Nanobody variants against an addiction module antidote protein

The target was an addiction module antidote protein from Pseudomonadota, the antitoxin of a bacterial toxin-antitoxin pair. The sequence used may represent a single domain.

Target sequence: MALKITPFDAAEYFDDAESQAEFLADAFETGDATYIAHALGVIARARGMTAVAKNAGVTREALYKALSDKGDPRLSTLLGVTKALGLQLDVKPIGPGSLGA

The binding site combined an extended N-terminal segment, helical surfaces rich in aromatic residues and bordered by acidic ones, and a loop farther along the chain. The binder was a nanobody of 124 residues, numbered sequentially here and not by an antibody scheme.

Starting binder sequence: EVQLVESGGGVVQPGGSLRLSCAASGFTLSDYVMYWYRQAAGIERELIASIFWYSLIRYADSVKGRFTISRDNSENTMYLQMNSLRAEDTGLYYCVKGTYRNTDSEFVIELEHWGQGTLVTVSS

Computed backbone of the complex, before any changes:
Amino acid sequence: MALKITPFDAAEYFDDAESQAEFLADAFETGDATYIAHALGVIARARGMTAVAKNAGVTREALYKALSDKGDPRLSTLLGVTKALGLQLDVKPIGPGSLGA
Amino acid sequence: EVQLVESGGGVVQPGGSLRLSCAASGFTLSDYVMYWYRQAAGIERELIASIFWYSLIRYADSVKGRFTISRDNSENTMYLQMNSLRAEDTGLYYCVKGTYRNTDSEFVIELEHWGQGTLVTVSS
């Protein structure tokens, strides 16, 4: 019984499409590429890394590497992953305080 | 050095309230996922509340609707407001700093730093 292993696995808590979208949105709000890659990796693994990689047009190994701390995923990889997760990226104006205008 | 100091624990009757604080030093609290865990005697530690990088918050089902996690970035402090306390809420409460890890094989958040814990006792 290894269920008490120390690292937190967010995949256990974000196990349906709505909750996964919320987790990813939180990472996107930071604007930090490494947090965004982490969130994508968590959710891709929860959904099945092999299936997500296939739908994104890359190998499973390439997807892990692209989303790791050493990775810099191409836009096509990002779009392929979000599509494979059943998600659509949306664009909205930044609020007035965020623009600094 | 990273430090997390919990406070606000005590003895309270069922139905009562307590507010726990976690003062952080050595890092900016808002840059990390932060957690509250609790441990009752003879039981494994239980994750009860999480606050993520921007604003996402999650609670264990056992505390949802009764507990509220928050943070005050100007004070570098995290809080846990505990209302409608029950006997099963008795335990040692820890705040925990999460550090993400993205490797070629895993995407997890390491629970690297824990506070000393603050004791909450709910007894009639």

All structures and binding outcomes described here were predicted computationally, not measured. In the starting design, CDR2 lay against target F14, F23 and D26, while CDR3 reached from target F8 across H38 to the loop carrying D69. Each variant was made from the running best and compared with it. All mutations were in the binder, and target residues are labelled as such.

The first variant was F52->W/R58->N/D104->T. F52 had packed against target F8, F14 and F23, R58 had touched target F14 and formed a salt bridge with E22, and D104 had only grazed the target. The calculation strongly disfavored the variant. No reliable binding pose emerged. Crowding by the larger ring or loss of the salt bridge could have been responsible, but the effects were not separated.

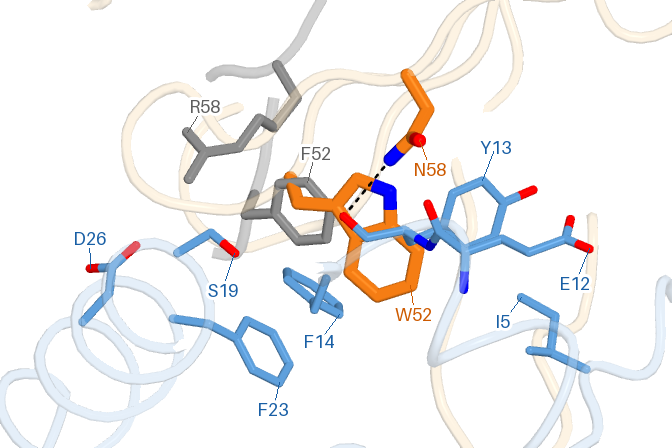
F52->W and R58->N near target Y13, F14, F23 and D26, with old side chains in gray, new ones in orange and target residues in blue. In every panel, a dashed line is a polar contact in that particular model; some don't hold up in repeat predictions, and the text doesn't count them.

W53->K replaced a CDR2 tryptophan that lay against target F23, A27, Y35 and H38 and made a backbone hydrogen bond to target D26. Predicted affinity was higher, and the variant became the running best. The lysine kept contact with target Y35 and formed a salt bridge with target D32, while binder Y100 gained hydrogen bonds to target D32 and T34. Pairing with an acidic residue appeared to be worth more here than broad aromatic contact.

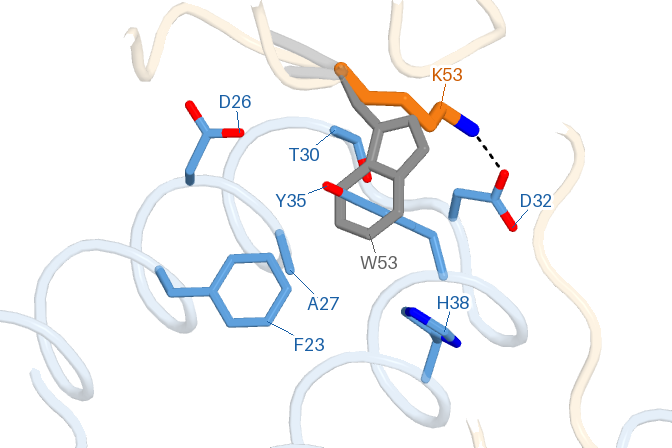
W53->K among target F23, D26, D32, Y35 and H38.

In L56->D/T103->N/S105->T, the main contact residue changed was L56, which rested on target F14, E22, F23 and D26. T103 and S105 only brushed the region around target Y64. Predicted affinity was much lower, and the binder could not be placed with confidence. The likeliest cause was a carboxylate introduced between aromatic and acidic target residues, although that mutation was not tested alone.

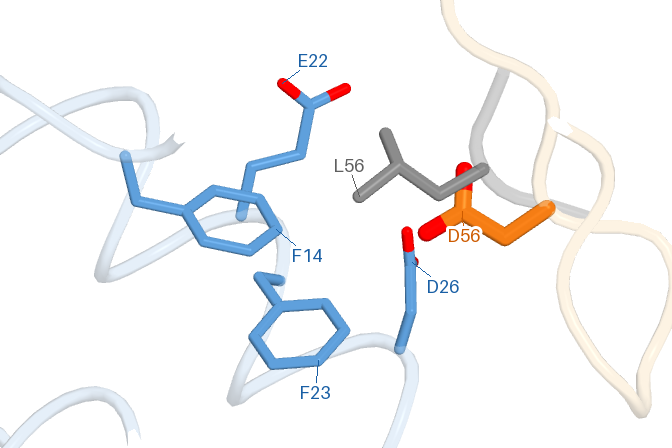
L56->D beside target F14, E22, F23 and D26.

Y54->G removed a CDR2 ring that touched target D26 and E29, at a position whose backbone was hydrogen bonded to that aspartate. The calculation favored the mutation, and it was carried forward with K53. Glycine retained the backbone bond and added no contact. This suggested that the main chain supplied the useful interaction and that tyrosine was a poor match for this acidic edge.

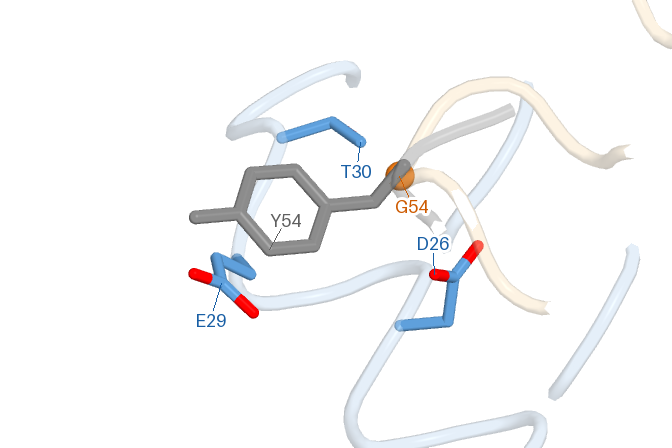
Y54->G beside target D26, E29 and T30.

I57->T altered a CDR2 residue that had no persistent contact with the target. Predicted affinity was essentially unchanged, and the mutation was not kept. Threonine also made no lasting contact, consistent with a side chain lying outside the interface.

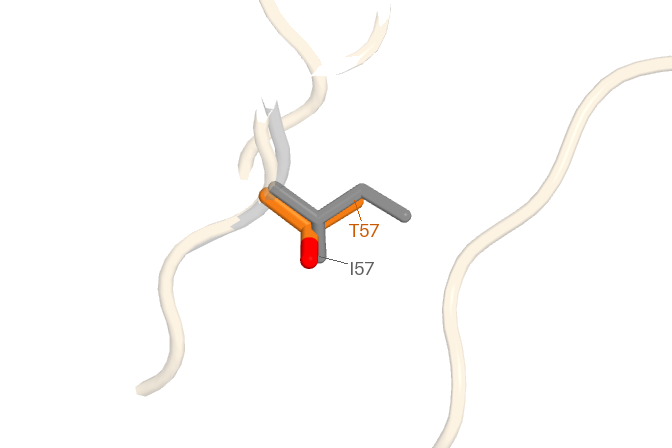
I57->T, with no target residue close enough to be drawn.

N102->G/V108->L/L111->F changed CDR3. N102 had formed hydrogen bonds with target H38, D69 and the backbone of T34, whereas V108 had skimmed target H38 and L111 had rested on target F8. The variant was strongly disfavored by the calculation. G102 was left with only marginal contacts, L108 had no steady partner, and F111 lay against target I5. Loss of the asparagine's hydrogen bonds plausibly contributed, though the other mutations may also have mattered.

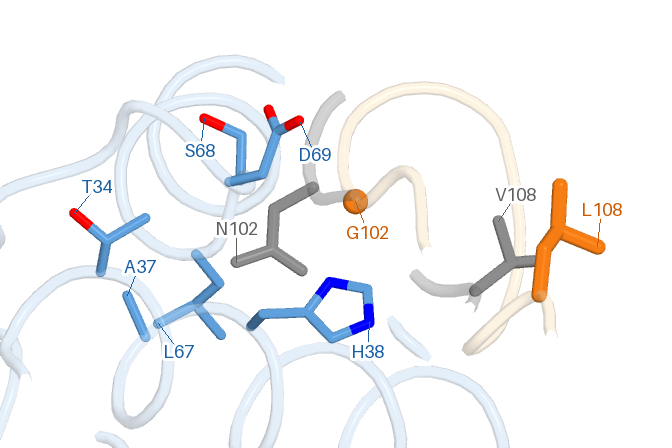
N102->G and V108->L near target T34, H38, S68 and D69.

F52->L exchanged the ring that sat among target F8, F14, F23 and Y35 for a smaller aliphatic group. Predicted affinity was lower. Leucine reached target F14, F23 and D26 but not F8 or Y35, and binder L56 lost contact with target F23. Hydrophobic character alone therefore seemed insufficient, with a flat ring better able to span this aromatic cluster.

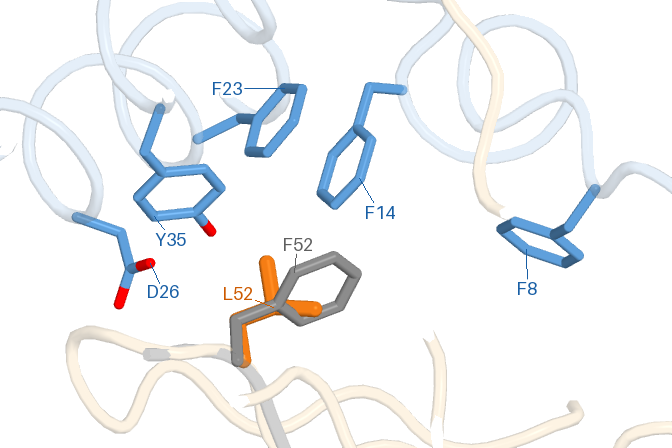
F52->L among target F8, F14, F23, D26 and Y35.

N102->K put a long, charged side chain in place of the amide linking target T34, H38 and D69. The calculation disfavored it by a wide margin. The binder adopted a different pose, in which lysine lay along target T34, Y35, H38 and D69 but hydrogen bonded only to the backbone of D69. Lysine probably could not reproduce the compact donor and acceptor arrangement of asparagine, even with an acidic partner nearby.

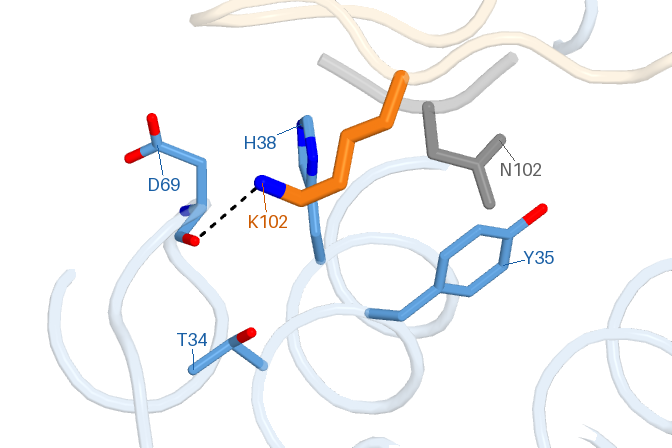
N102->K near target T34, Y35, H38 and D69, with the earlier binder superimposed on the variant's pose.

I57->T/Y100->M/E112->D involved one interface residue, Y100 in CDR3, which lay against target Y35 and H38. Neither I57 nor E112 had a steady contact. Predicted affinity was higher, and all three mutations joined K53 and G54 in the running best. Methionine touched the same target residues, T57 and D112 stayed clear, and binder S55 lost its backbone bond to target D26. These contacts did not explain the gain. Because I57->T alone had been neutral, the benefit probably involved one or both of the other mutations.

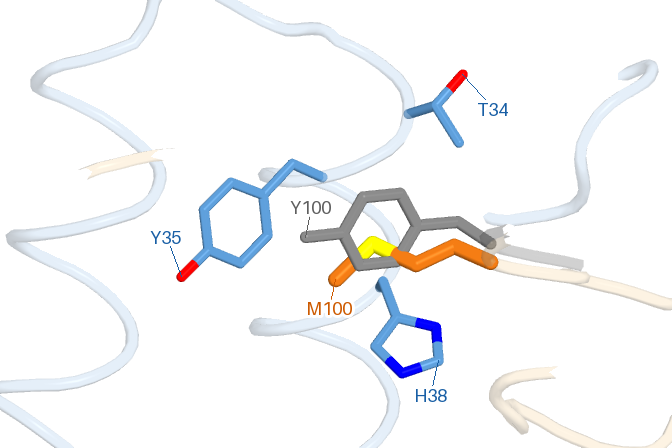
Y100->M beside target T34, Y35 and H38.

F52->H/N102->D/F107->I spanned both binding loops. F52 had contacted target Y13, F14, F23 and Y35, N102 had bonded to target T34, H38 and D69, and F107 had nestled among target H38, G41, M49, Y64 and L67. Predicted affinity was far lower, with no dependable pose. D102 may have been repelled by target D69, and the other mutations may have weakened aromatic packing, but no single cause could be assigned.

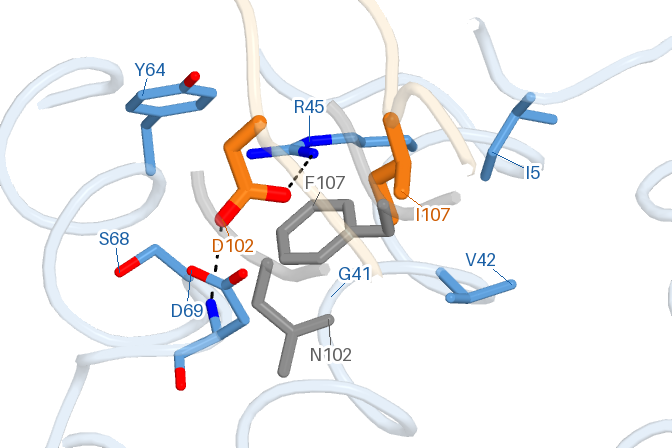
F107->I and N102->D near target G41, V42, R45, Y64, S68 and D69.

N102->Y introduced an aromatic ring where asparagine had bridged target T34, H38 and D69. The calculation strongly disfavored the mutation and gave no well-defined complex. Tyrosine was presumably unable to make the same short-range hydrogen bonds between the target helix and loop.

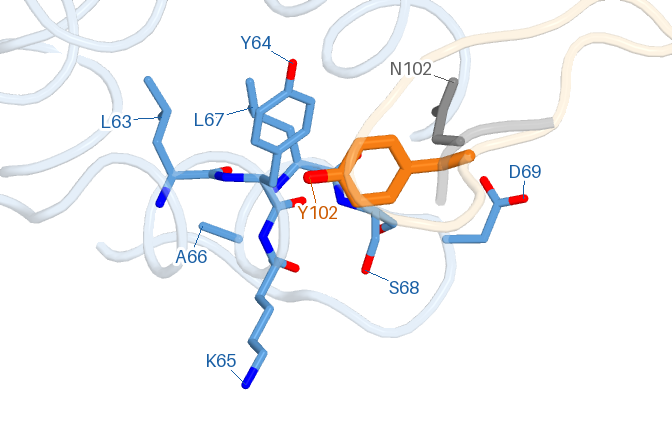
N102->Y, superimposed on the earlier design's pose, near target residues L63 to D69.

G54->R added a long basic side chain where glycine had offered only a backbone bond to target D26. Predicted affinity was about the same, so glycine was retained. Arginine preserved that bond, touched target D26, E29 and T30, and formed a salt bridge with E29. The added contacts may have been offset by the cost of desolvating and ordering a flexible side chain at the rim.

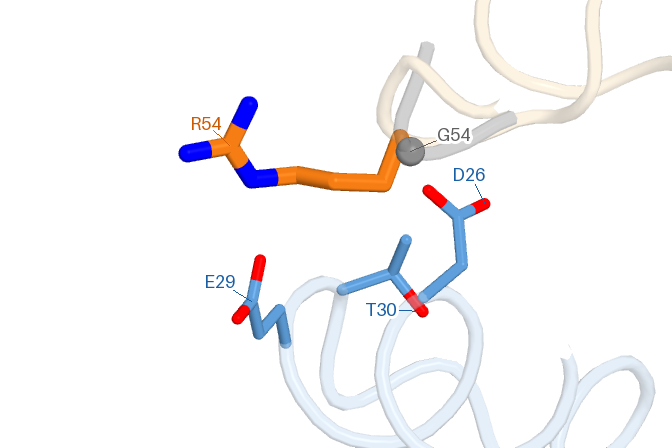
G54->R beside target D26, E29 and T30.

S55->M enlarged a CDR2 residue that made only glancing contact with target D26. Predicted affinity was much lower. M55 formed a backbone bond to target D26, but binder R58 lost its salt bridge with target E22, and binder N102 lost hydrogen bonds to target T34 and D69. Changes so far apart suggested that the larger side chain had altered how the whole binder was seated.

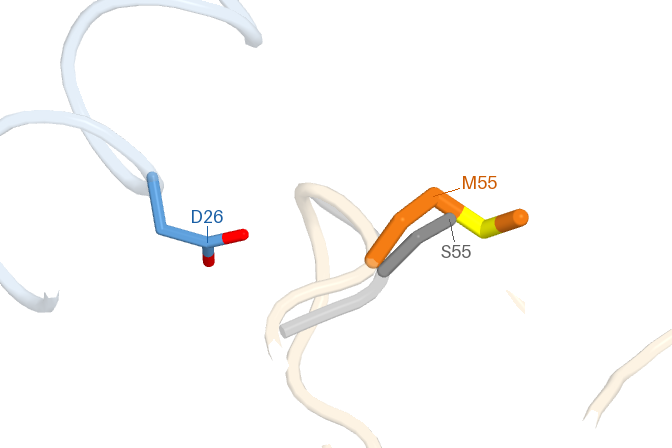
S55->M beside target D26.

F107->W enlarged the ring held among target H38, G41, M49, Y64 and L67. The variant was heavily disfavored by the calculation. Tryptophan kept those neighbors, added target V42 and R45, and hydrogen bonded to the backbone of target L67. However, binder F52, L56 and R58 lost contact with target Y35, F23 and F14, respectively. The extra bulk was apparently accommodated at the expense of CDR2 packing.

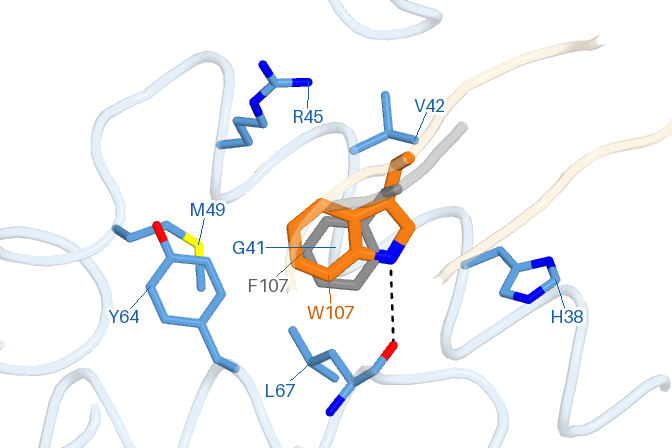
F107->W among target H38, G41, V42, R45, M49, Y64 and L67.

K53->R/L56->V/F107->I altered the lysine paired with target D32, the leucine on target F14, F23 and D26, and the ring between target H38 and L67. Predicted affinity was far lower. Arginine maintained the salt bridge, but valine no longer reached target F23, and isoleucine traded target H38 and L67 for V42 and R45. Binder N102 also lost bonds to target T34 and D69. The smaller hydrophobic residues were the more likely cause, though neither was tested alone.

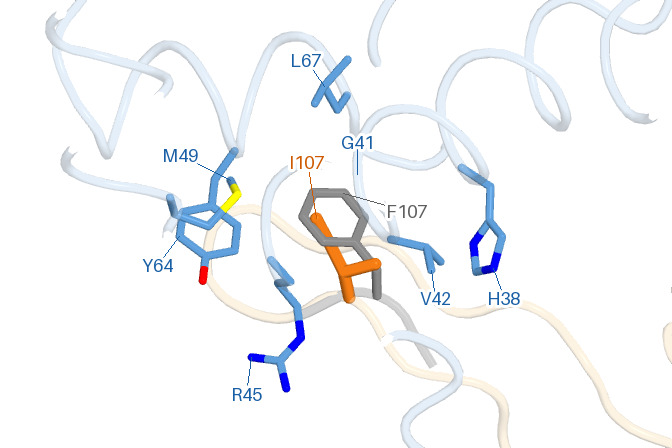
F107->I among target H38, G41, V42, R45, M49, Y64 and L67.

F52->N/K53->G/N102->M replaced the ring in the target's aromatic cluster, the salt bridge partner of target D32, and the amide bonded to target T34, H38 and D69. The calculation strongly disfavored the combination, and the binding mode could not be established. Removing several anchoring interactions at once probably accounted for this.

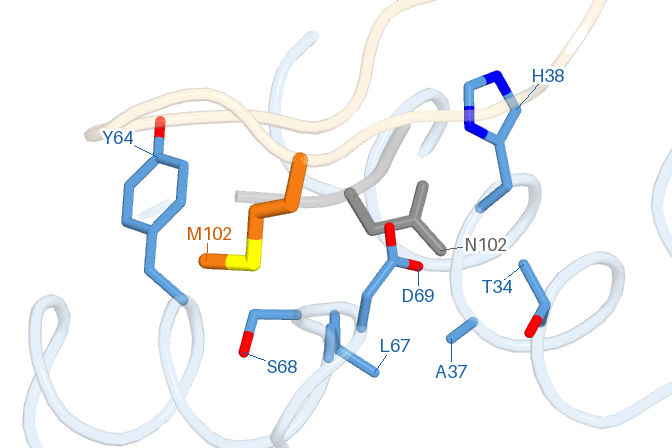
N102->M, superimposed on the earlier design's pose, near target T34, H38, S68 and D69.

N102->G, this time alone, removed the side chain that engaged target T34, H38, S68 and D69. Predicted affinity was lower. Glycine still made backbone hydrogen bonds to target H38 and D69, but the bond to target T34 was gone, and binder Y35 and L47 lost contact with target F8. The surviving backbone bonds and the lack of bulk may explain why the penalty was smaller than with lysine or tyrosine.

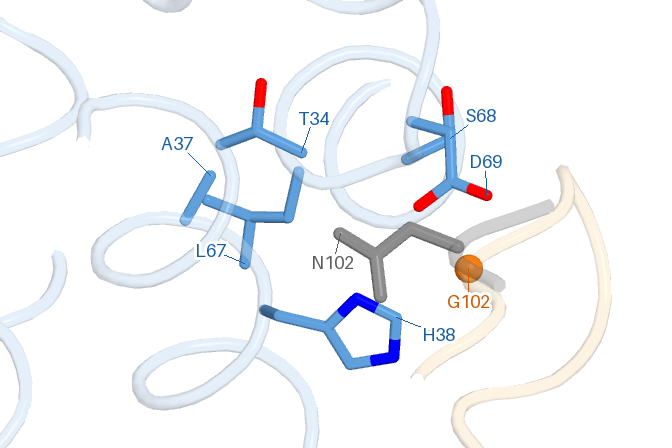
N102->G near target T34, H38, S68 and D69.

I109->F changed a CDR3 residue that both rested on target F8 and formed a main-chain hydrogen bond with it. The mutation was disfavored by the calculation. Phenylalanine preserved both interactions and extended to target Y35 and H38, while binder F52 lost target Y35 and binder N102 lost a backbone bond to target D69. The new ring may have intruded on space that neighboring binder residues used more effectively.

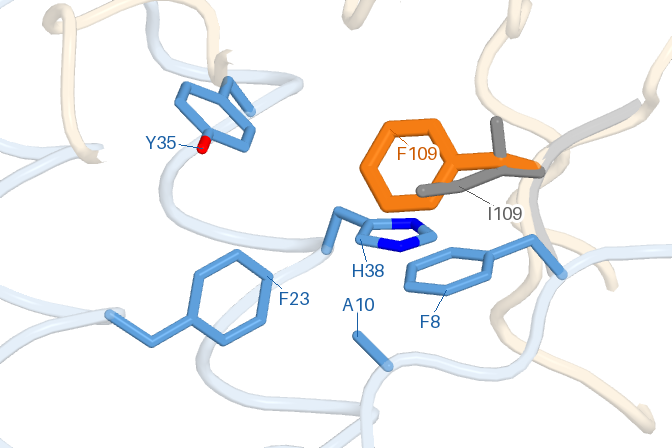
I109->F near target F8, A10, F23, Y35 and H38.

F107->G removed the side chain lying among target H38, G41, M49, Y64 and L67. Predicted affinity was much lower. Glycine only skirted target F8, A10 and V42, and binder F52, L56 and N102 also lost interactions. The ring thus appeared both to fill a hydrophobic pocket and to steady the rest of the interface.

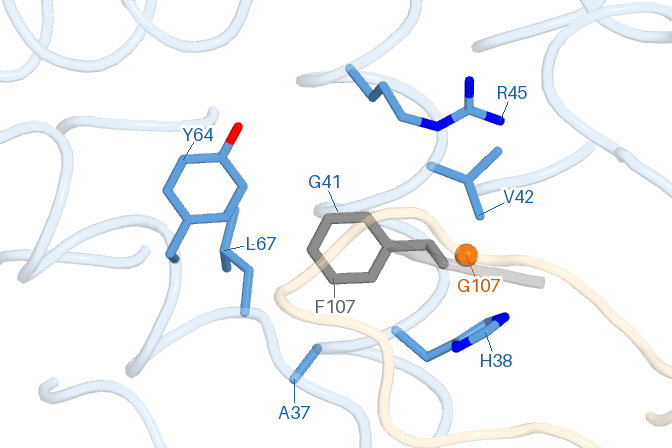
F107->G near target H38, G41, V42, Y64 and L67.

The best design overall carried W53->K/Y54->G/I57->T/Y100->M/E112->D. Its predicted affinity was much higher than that of the starting design, and its interface was modelled with confidence.

Final binder sequence: EVQLVESGGGVVQPGGSLRLSCAASGFTLSDYVMYWYRQAAGIERELIASIFKGSLTRYADSVKGRFTISRDNSENTMYLQMNSLRAEDTGLYYCVKGTMRNTDSEFVIELDHWGQGTLVTVSS

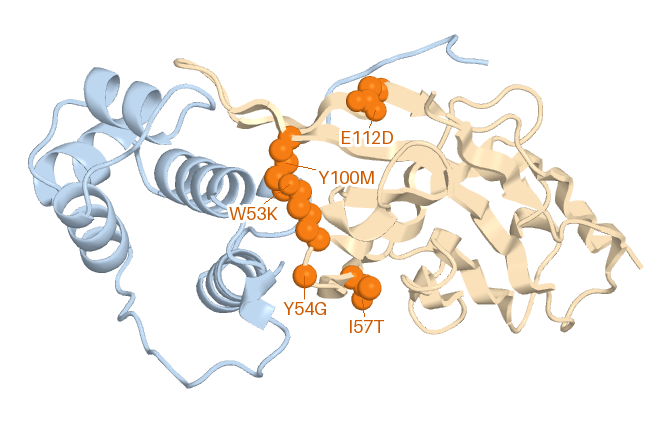
The final complex, with the target in pale blue, the binder in pale orange and side chains that differ from the start as orange spheres.

Taken together, the predictions favored closely fitting anchors in both loops. In CDR3, they preferred asparagine at 102 for hydrogen bonding to target T34, H38 and D69, phenylalanine at 107 for the pocket around target G41, Y64 and L67, and isoleucine over phenylalanine at 109, where the backbone paired with target F8. In CDR2, they favored phenylalanine at 52 against the target's aromatic cluster, lysine at 53 opposite target D32, and serine over methionine at 55. Position 54 bonded to target D26 through its backbone and accepted glycine or arginine. The best design also had L56 on target F14 and F23, R58 paired with target E22, and M100 on target Y35 and H38, although these positions were changed only in combination.

The calculation disfavored replacing N102, shrinking F52 or F107, and adding bulk at 55, 107 or 109. Combinations that placed an aspartate at 56 or 102, beside acidic target residues, were also disfavored. Extra local contacts did not raise predicted affinity when they came with losses at the anchors.